Student: The target is the HEPN domain-containing protein from Pseudoalteromonas, and the binder is a 64-residue minibinder.

Target sequence: MSNTEINSHRMQTEEARRSSTSYWFGVAGKVIEDKLHQELSKNNTSYGWLFTPLVVLISFSCEAGLKSLLLKSNKQPKKTHDLFKLFTELDADTQDRIKKNIKSTEFEATLIKSSKTFEEWRYLESKAEGQKLNANLLFLKELNTGIHECLGVPSPFNHS

Starting binder sequence: MKLSDVEIVEWDNKKKTATLYMKDGKVYRISVNEKGQVVLALFVKENGKYVIKKVIIPKKEEEQ

The predicted pose of the binder on its target:
Amino acid sequence: MSNTEINSHRMQTEEARRSSTSYWFGVAGKVIEDKLHQELSKNNTSYGWLFTPLVVLISFSCEAGLKSLLLKSNKQPKKTHDLFKLFTELDADTQDRIKKNIKSTEFEATLIKSSKTFEEWRYLESKAEGQKLNANLLFLKELNTGIHECLGVPSPFNHS
Amino acid sequence: MKLSDVEIVEWDNKKKTATLYMKDGKVYRISVNEKGQVVLALFVKENGKYVIKKVIIPKKEEEQ
Repeated sequence: MSNTEINSHRMQTEEARRSSTSYWFGVAGKVIEDKLHQELSKNNTSYGWLFTPLVVLISFSCEAGLKSLLLKSNKQPKKTHDLFKLFTELDADTQDRIKKNIKSTEFEATLIKSSKTFEEWRYLESKAEGQKLNANLLFLKELNTGIHECLGVPSPFNHS
Repeated sequence: MKLSDVEIVEWDNKKKTATLYMKDGKVYRISVNEKGQVVLALFVKENGKYVIKKVIIPKKEEEQ
């Protein structure tokens, strides 16, 4: 096996691992969302903090999915959590397929604003006292759906 | 409240609150009251300011 074939095999193995991660973190997010819905329908607010791990799970699912798509196109993903940087490295055709399922009229601006969601939300306890964080949960779910469609895995956040 | 209607989640690290901005314009806030209970407040806009319309707290249920 040539060095090129060894690198190709390594990238295919990493692609599959990243795709699986993206899928199962998306599923975990859906499980949390379903639990929130179930409890809130009973007027039980005790689970209200699950919105914060929900943001984390969906954003990481998006990151892993984007990295898998890059590997699928024989590109080594940068070691970053920045969703915008990862997205802009995708082939134009893949970018267009992802955008098709997104209802935002300001896709690029919204993606830039959402780009560091995982980095910012995974360690809320370490944030500066006066700091405020925003996560566009709807956009992240739409982005996740578009990424999963391109990966060929089921989307846990399909619009019904 | 429908979870599919949540657009933006905002974390305030000073107040330790999460605010939920809904697609329909409603605003909910998750916080902890002085009794340590997780509460959900519904806000409405009056005269350009958000004021509390309703507060939902867990009933004293025997869950433990």

No laboratory test stands behind any of this: the structures and every effect on binding are a model's predictions.

Student: The starting design is the first template, meaning the best design so far. Take E7→R. E7 is in the binder's first strand, where its backbone pairs with the target's L137 and L138 and its side chain lies against L138. What does reversing the charge do?

Tutor: It is predicted to be tolerated, with binding about level, so the template is unchanged. R7 keeps the backbone pairing with L137 and L138 and still rests on L138. The likely reason is that much of this residue's contribution comes from its backbone, which the substitution leaves in place.

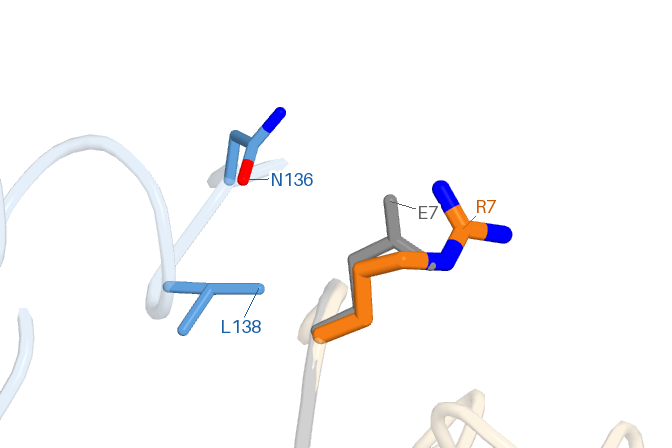
Close-up of E7→R, with the old side chain in gray, the new one in orange and the target's N136 and L138 in blue. These views use one predicted model apiece and draw its polar contacts as dashes; some don't hold up in repeat predictions, and the text doesn't count them.

Student: Now E63→K, again on the starting design. E63 sits in the loop at the binder's far end and has no lasting contact with the target. Does a charge swap matter there?

Tutor: The calculation sees practically no difference, and the template stays put. K63 has no lasting contact either. A residue this far from the target probably has little say in binding, whichever charge it carries.

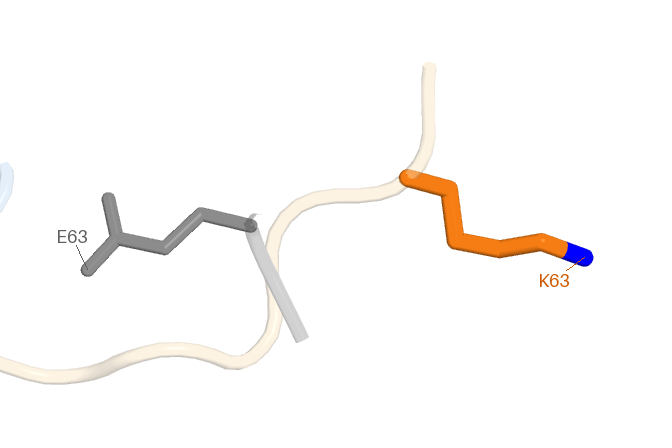
Close-up of E63→K, with the old binder laid onto the new pose and no target residue near enough to be drawn.

Student: Next is L40→Q. The binder's L40, in strand 4, rests against the target's T45. Here a greasy side chain becomes a polar one.

Tutor: This variant is also expected to bind about as well as the template, which is not replaced. Q40 still lies against T45. Threonine has both a methyl and a hydroxyl group, so it can plausibly sit beside either kind of side chain.

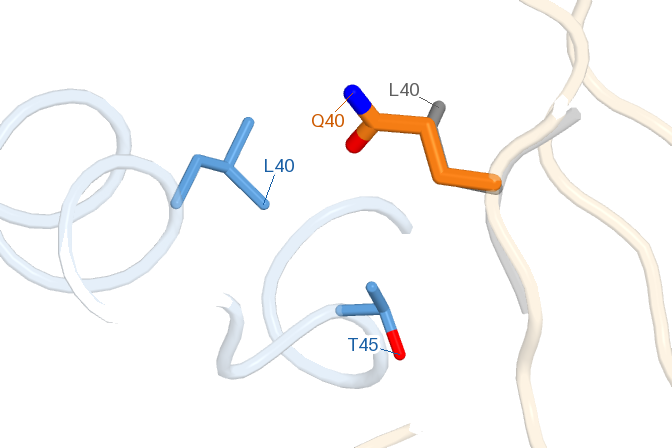
Close-up of L40→Q on the binder, with the target's L40 and T45.

Student: V32→T, then. V32 is in strand 3, and its side chain packs against the target's W49. Threonine is nearly the same size but carries a hydroxyl.

Tutor: The substitution is favored by the calculation: predicted binding is stronger, and V32→T is carried forward in a new template. T32 now makes a hydrogen bond to W49, and nearby V38 also comes to rest on the target's S46. Since this is a single substitution, the gain belongs to it. The added polarity, at almost no cost in size, is the likely cause.

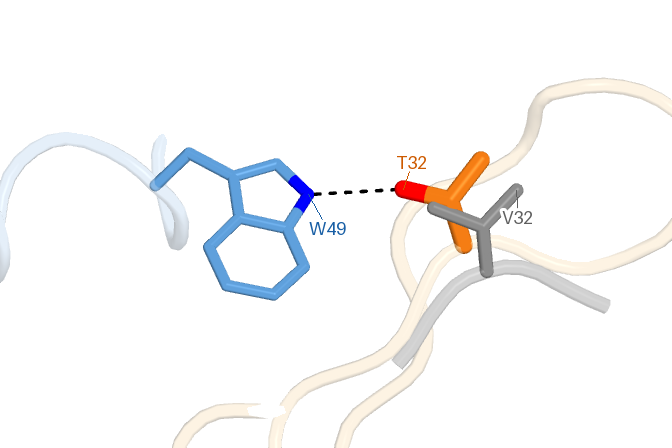
Close-up of V32→T beside the target's W49.

Student: On that template, L3→F/D12→E/I30→H. L3, in the first loop, packs among the target's E33, L36, H37 and F51. D12, in strand 1, forms a salt bridge with K132. I30, in strand 3, covers G48, W49 and F51.

Tutor: Together they are predicted to be damaging, so none is kept. F3 finds other greasy neighbors, L36, L40, F51, L54 and L137. E12 still touches K132, but the salt bridge is gone. H30 keeps only G48. Swapping greasy isoleucine for more polar histidine may be part of the problem, but the three changes can't be separated.

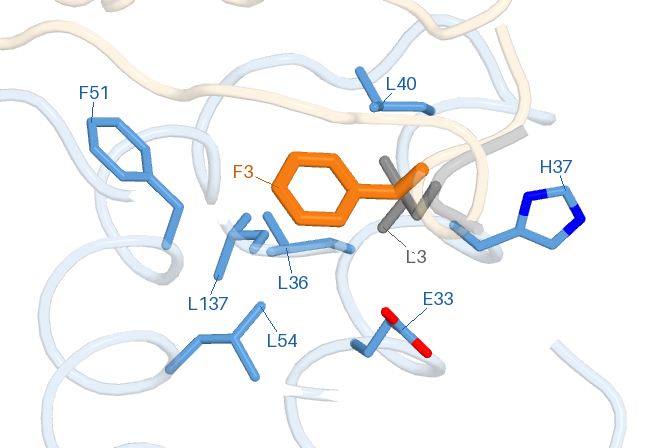
Close-up of L3→F, with the target's E33, L36, H37, L40, F51, L54 and L137.

Student: Back to the template with T32, and I57→V. I57 is in strand 5 and only grazes the target's T45. Is losing one methylene group noticeable?

Tutor: Hardly. The change is predicted to be neutral, and the template keeps I57. V57 makes equally marginal contact, now with N43 as well as T45. Both side chains are greasy and similar in shape, which fits the flat result.

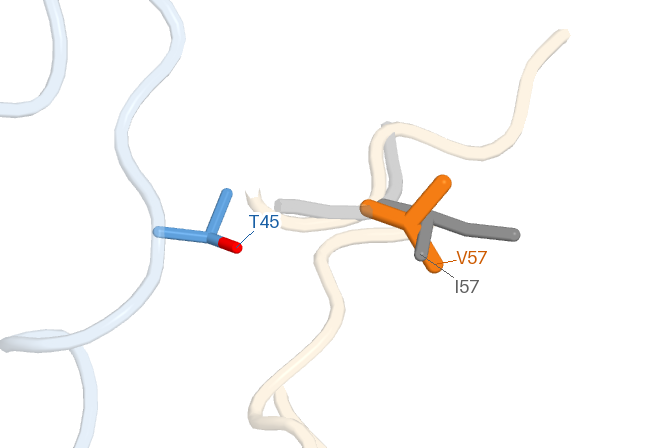
Close-up of I57→V near the target's T45.

Student: Next comes E7→Y/E10→R/L20→E. E7 has the backbone pairing with L137 and L138 described earlier. E10, also in strand 1, lies on N134. L20, in strand 2, packs against F51.

Tutor: This combination is strongly disfavored by the calculation. The model can no longer place the binder on the target with any confidence, so there are no new contacts to read, and all three substitutions are dropped. One suspect is L20→E, which puts a charge where a greasy side chain met an aromatic ring, though no variant tests it alone.

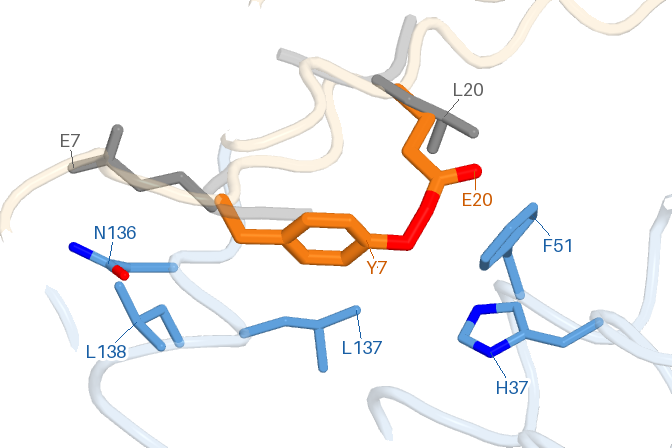
Close-up of E7→Y and L20→E, with the target's H37, F51, N136, L137 and L138.

Student: Then V9→S/E10→G/K16→L on the same template. V9, in strand 1, packs on V55, W121 and L137 and pairs through its backbone with A135. E10 lies on N134, and K16, in strand 2, just brushes W49.

Tutor: Predicted binding is much weaker, again without a trustworthy placement, and the template stands. V9→S swaps a greasy side chain for a small polar one among greasy neighbors, a plausible source of trouble. But the substitutions came as a set, so the blame can't be assigned.

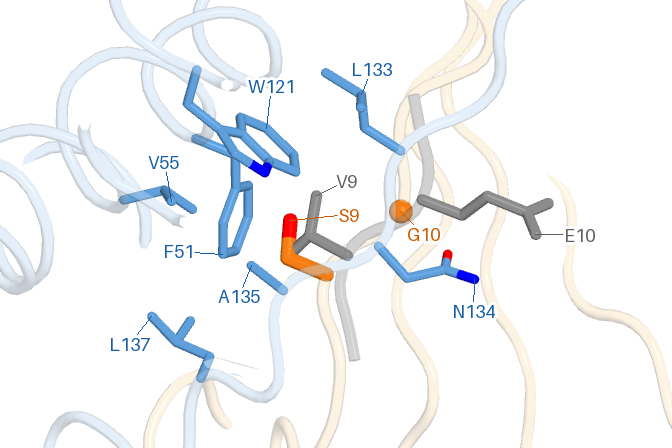
Close-up of V9→S and E10→G, with the target's F51, V55, W121, L133, N134, A135 and L137.

Student: What about L3→R/S4→Q/E61→Q? L3 has its greasy contacts with L36, H37 and F51, and also touches E33. S4 lightly touches E33, L138 and K141, and E61, in a loop near the end, lightly touches N44.

Tutor: As a group they are predicted to be tolerated, with no gain to carry forward. R3 forms salt bridges with the target's E33 and D34 and rests on H37, but it also sits near K30, another positive charge. Q4 only brushes H37, and Q61 touches nothing lastingly. Attraction to the two acids may offset the lost greasy contacts.

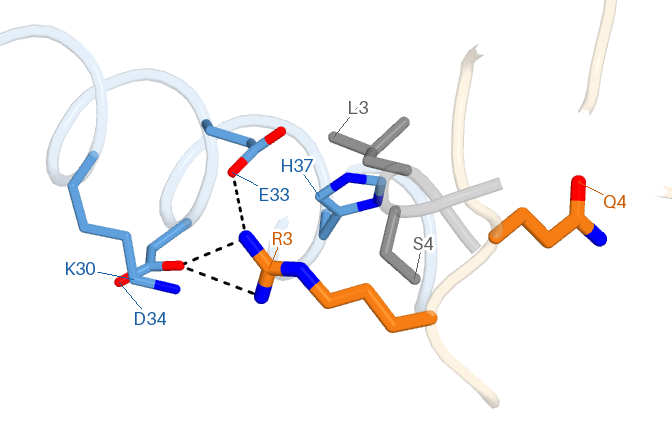
Close-up of L3→R and S4→Q, with the old binder laid onto the new pose and the target's K30, E33, D34 and H37.

Student: The same position by itself now: L3→V, a smaller greasy side chain in place of the leucine that touches E33, L36, H37 and F51.

Tutor: It is expected to help, and L3→V joins V32→T in the template. V3 keeps L36, H37 and F51 and gives up E33, while the binder's M1 now reaches F51. The benefit comes from this substitution, but the contacts explain it only in part. Perhaps the smaller side chain leaves M1 room to settle.

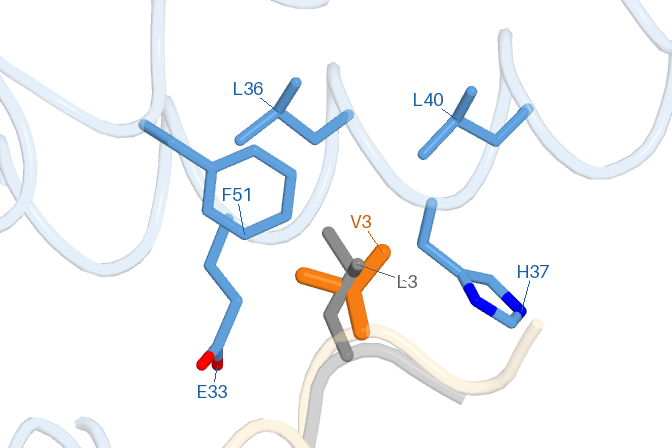
Close-up of L3→V, with the target's E33, L36, H37, L40 and F51.

Student: On the updated template, A18→I/V38→T/P58→G. A18, in strand 2, touches W49. V38, in strand 4, has a backbone hydrogen bond to T45 and packs on T45, S46 and W49. P58, in a loop, makes slight contact with N43 through S46.

Tutor: The set is predicted to be advantageous, and all three substitutions are carried forward. I18 reaches T52 as well as W49. T38 keeps its earlier contacts and adds a hydrogen bond to W49, while T32 loses its own. G58 gains a backbone hydrogen bond to T45, which proline, with no backbone N–H, is less equipped to make. Which of the three matters most is unknown.

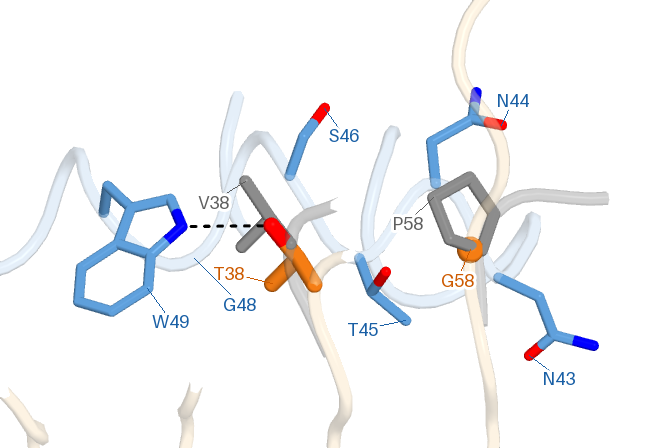
Close-up of V38→T and P58→G, with the target's N43, N44, T45, S46, G48 and W49.

Student: Now E10→P alone. E10 sits mid-strand and lies on the target's N134, with neighbors on both sides whose backbones pair with the target.

Tutor: It is predicted to be severely damaging: the model finds no placement it can trust, and E10 stays. Here a single substitution is responsible. Proline fits poorly inside a strand, so it probably disturbs the very strand that pairs with the target.

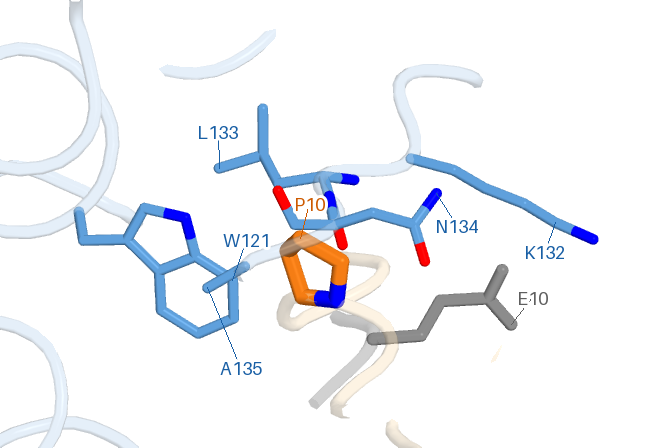
Close-up of E10→P, with the variant laid onto the earlier design's pose and the target's W121, K132, L133, N134 and A135.

Student: I8→K is also in strand 1. I8 packs on the target's N134 and N136. Does a long charged side chain fit?

Tutor: It does no evident harm and brings no evident benefit, so I8 remains in the template. K8 still rests on N136 but leaves N134. Both of these target residues are polar, which may be why a greasy side chain has no clear advantage here.

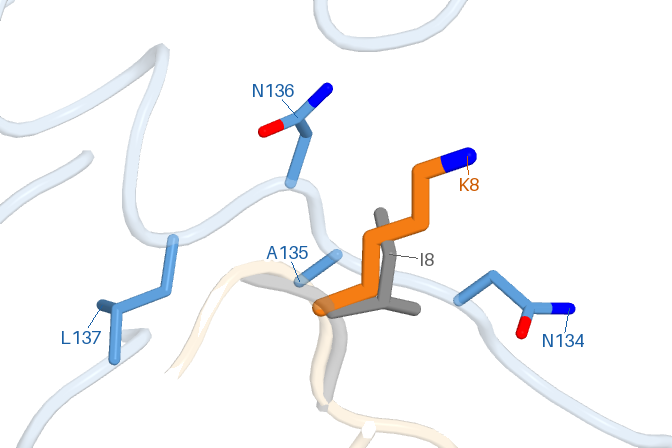
Close-up of I8→K, with the target's N134, A135, N136 and L137.

Student: And I30→L? I30 covers G48, W49 and F51, and this time the replacement is greasy too.

Tutor: Predicted binding is essentially unchanged, and the template keeps I30. L30 still packs on G48 and W49 but no longer on F51. The two side chains are equally greasy and the same size, a likely reason the swap costs so little.

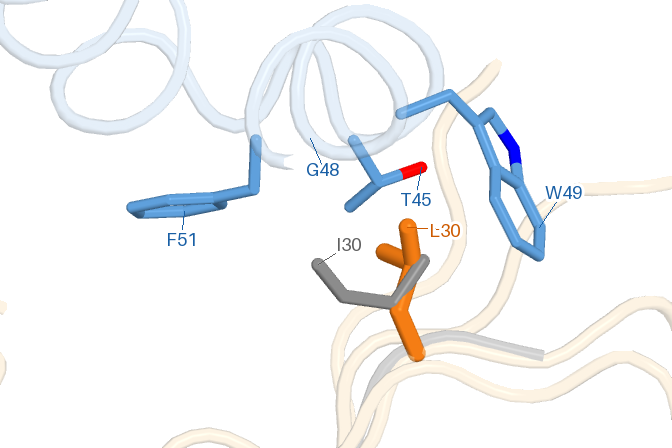
Close-up of I30→L, with the target's T45, G48, W49 and F51.

Student: Next, V9→E/D12→T/K23→Y. V9 packs on F51, V55, W121 and L137 and pairs with A135. D12 has its salt bridge with K132, and K23, in a loop, rests on L138.

Tutor: That is expected to hurt badly. Confidence in the placement collapses, and the template is unchanged. V9→E would put a negative charge among greasy and aromatic residues, and D12→T gives up the charge that attracts K132. Either could contribute, but this variant can't tell them apart.

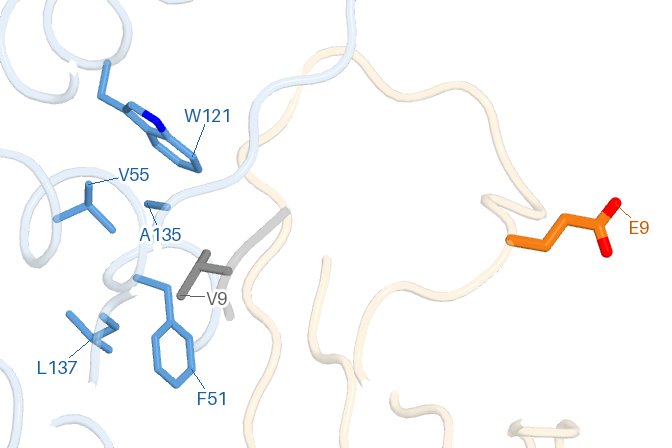
Close-up of V9→E, with the variant laid onto the earlier design's pose and the target's F51, V55, W121, A135 and L137.

Student: Then V3→L/V9→I/I18→A, which puts the starting residues back at 3 and 18. V3 touches L36, H37 and F51, V9 has the contacts just listed, and I18 packs on W49 and T52.

Tutor: Predicted binding is weaker, so V3, V9 and I18 all stay. L3 now packs only on the target's L40, I9 loses V55 and A18 loses T52. M1 gains backbone hydrogen bonds to L40, S41 and N43, evidently without making up the difference. Less greasy contact at 3 and 18 is a reasonable suspicion, but the shares can't be divided.

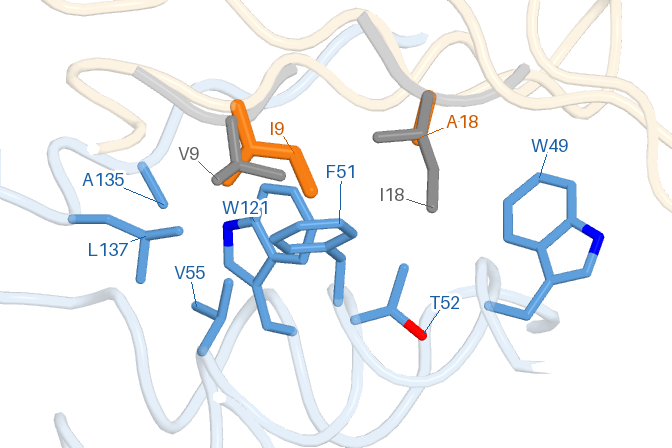
Close-up of V9→I and I18→A, with the target's W49, F51, T52, V55, W121, A135 and L137.

Student: So which design finishes on top?

Tutor: The template that entered that last comparison: the starting design with L3→V, A18→I, V32→T, V38→T and P58→G. Its binding is predicted to be much stronger than the start's, and the model is confident of its placement.

Final binder sequence: MKVSDVEIVEWDNKKKTITLYMKDGKVYRISTNEKGQTVLALFVKENGKYVIKKVIIGKKEEEQ

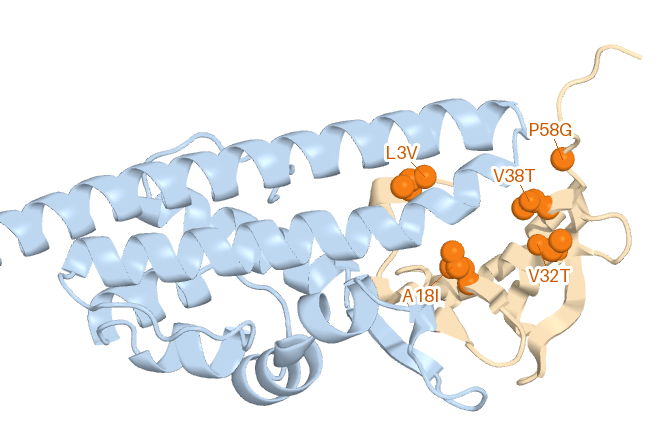
The whole final complex, with the target in pale blue, the binder in pale orange and the side chains that differ from the start as orange spheres.

Student: What does this target want from a binder, then?

Tutor: First, an intact strand. Residues 7, 9, 11, 13 and 14 of the binder pair through their backbones with the target's stretch from E129 to L138. The predictions favor keeping proline out of it, as E10→P shows by itself. Side chains at its rim are freer: E7→R and I8→K are both tolerated.

Second, a greasy side chain at 9, facing F51, V55, W121 and L137. Valine is the best found. Serine, glutamate and isoleucine all appear in losing combinations, so the case against each is suggestive, not proven. Binder W11, on W121 and L124, was never varied.

Third, a modest greasy side chain at 3, near L36, H37 and F51. Valine beats leucine in a direct comparison. Arginine is tolerated in company, while phenylalanine appears only in a weaker combination.

Fourth, a mixed surface around W49 and T45. Threonine at 32 is favored on its own evidence. Isoleucine at 18, threonine at 38 and glycine at 58 are favored as a group. At 30, isoleucine and leucine serve equally well, and histidine is doubtful.

As for charge, D12 facing K132 looks worth keeping, though it was changed only alongside other residues. Avoid placing charge among the greasy contacts at 9 and 20, with the same caution. Finally, expect little from positions at the margin, such as 57 and 63, where the substitutions tried make no real difference to predicted binding.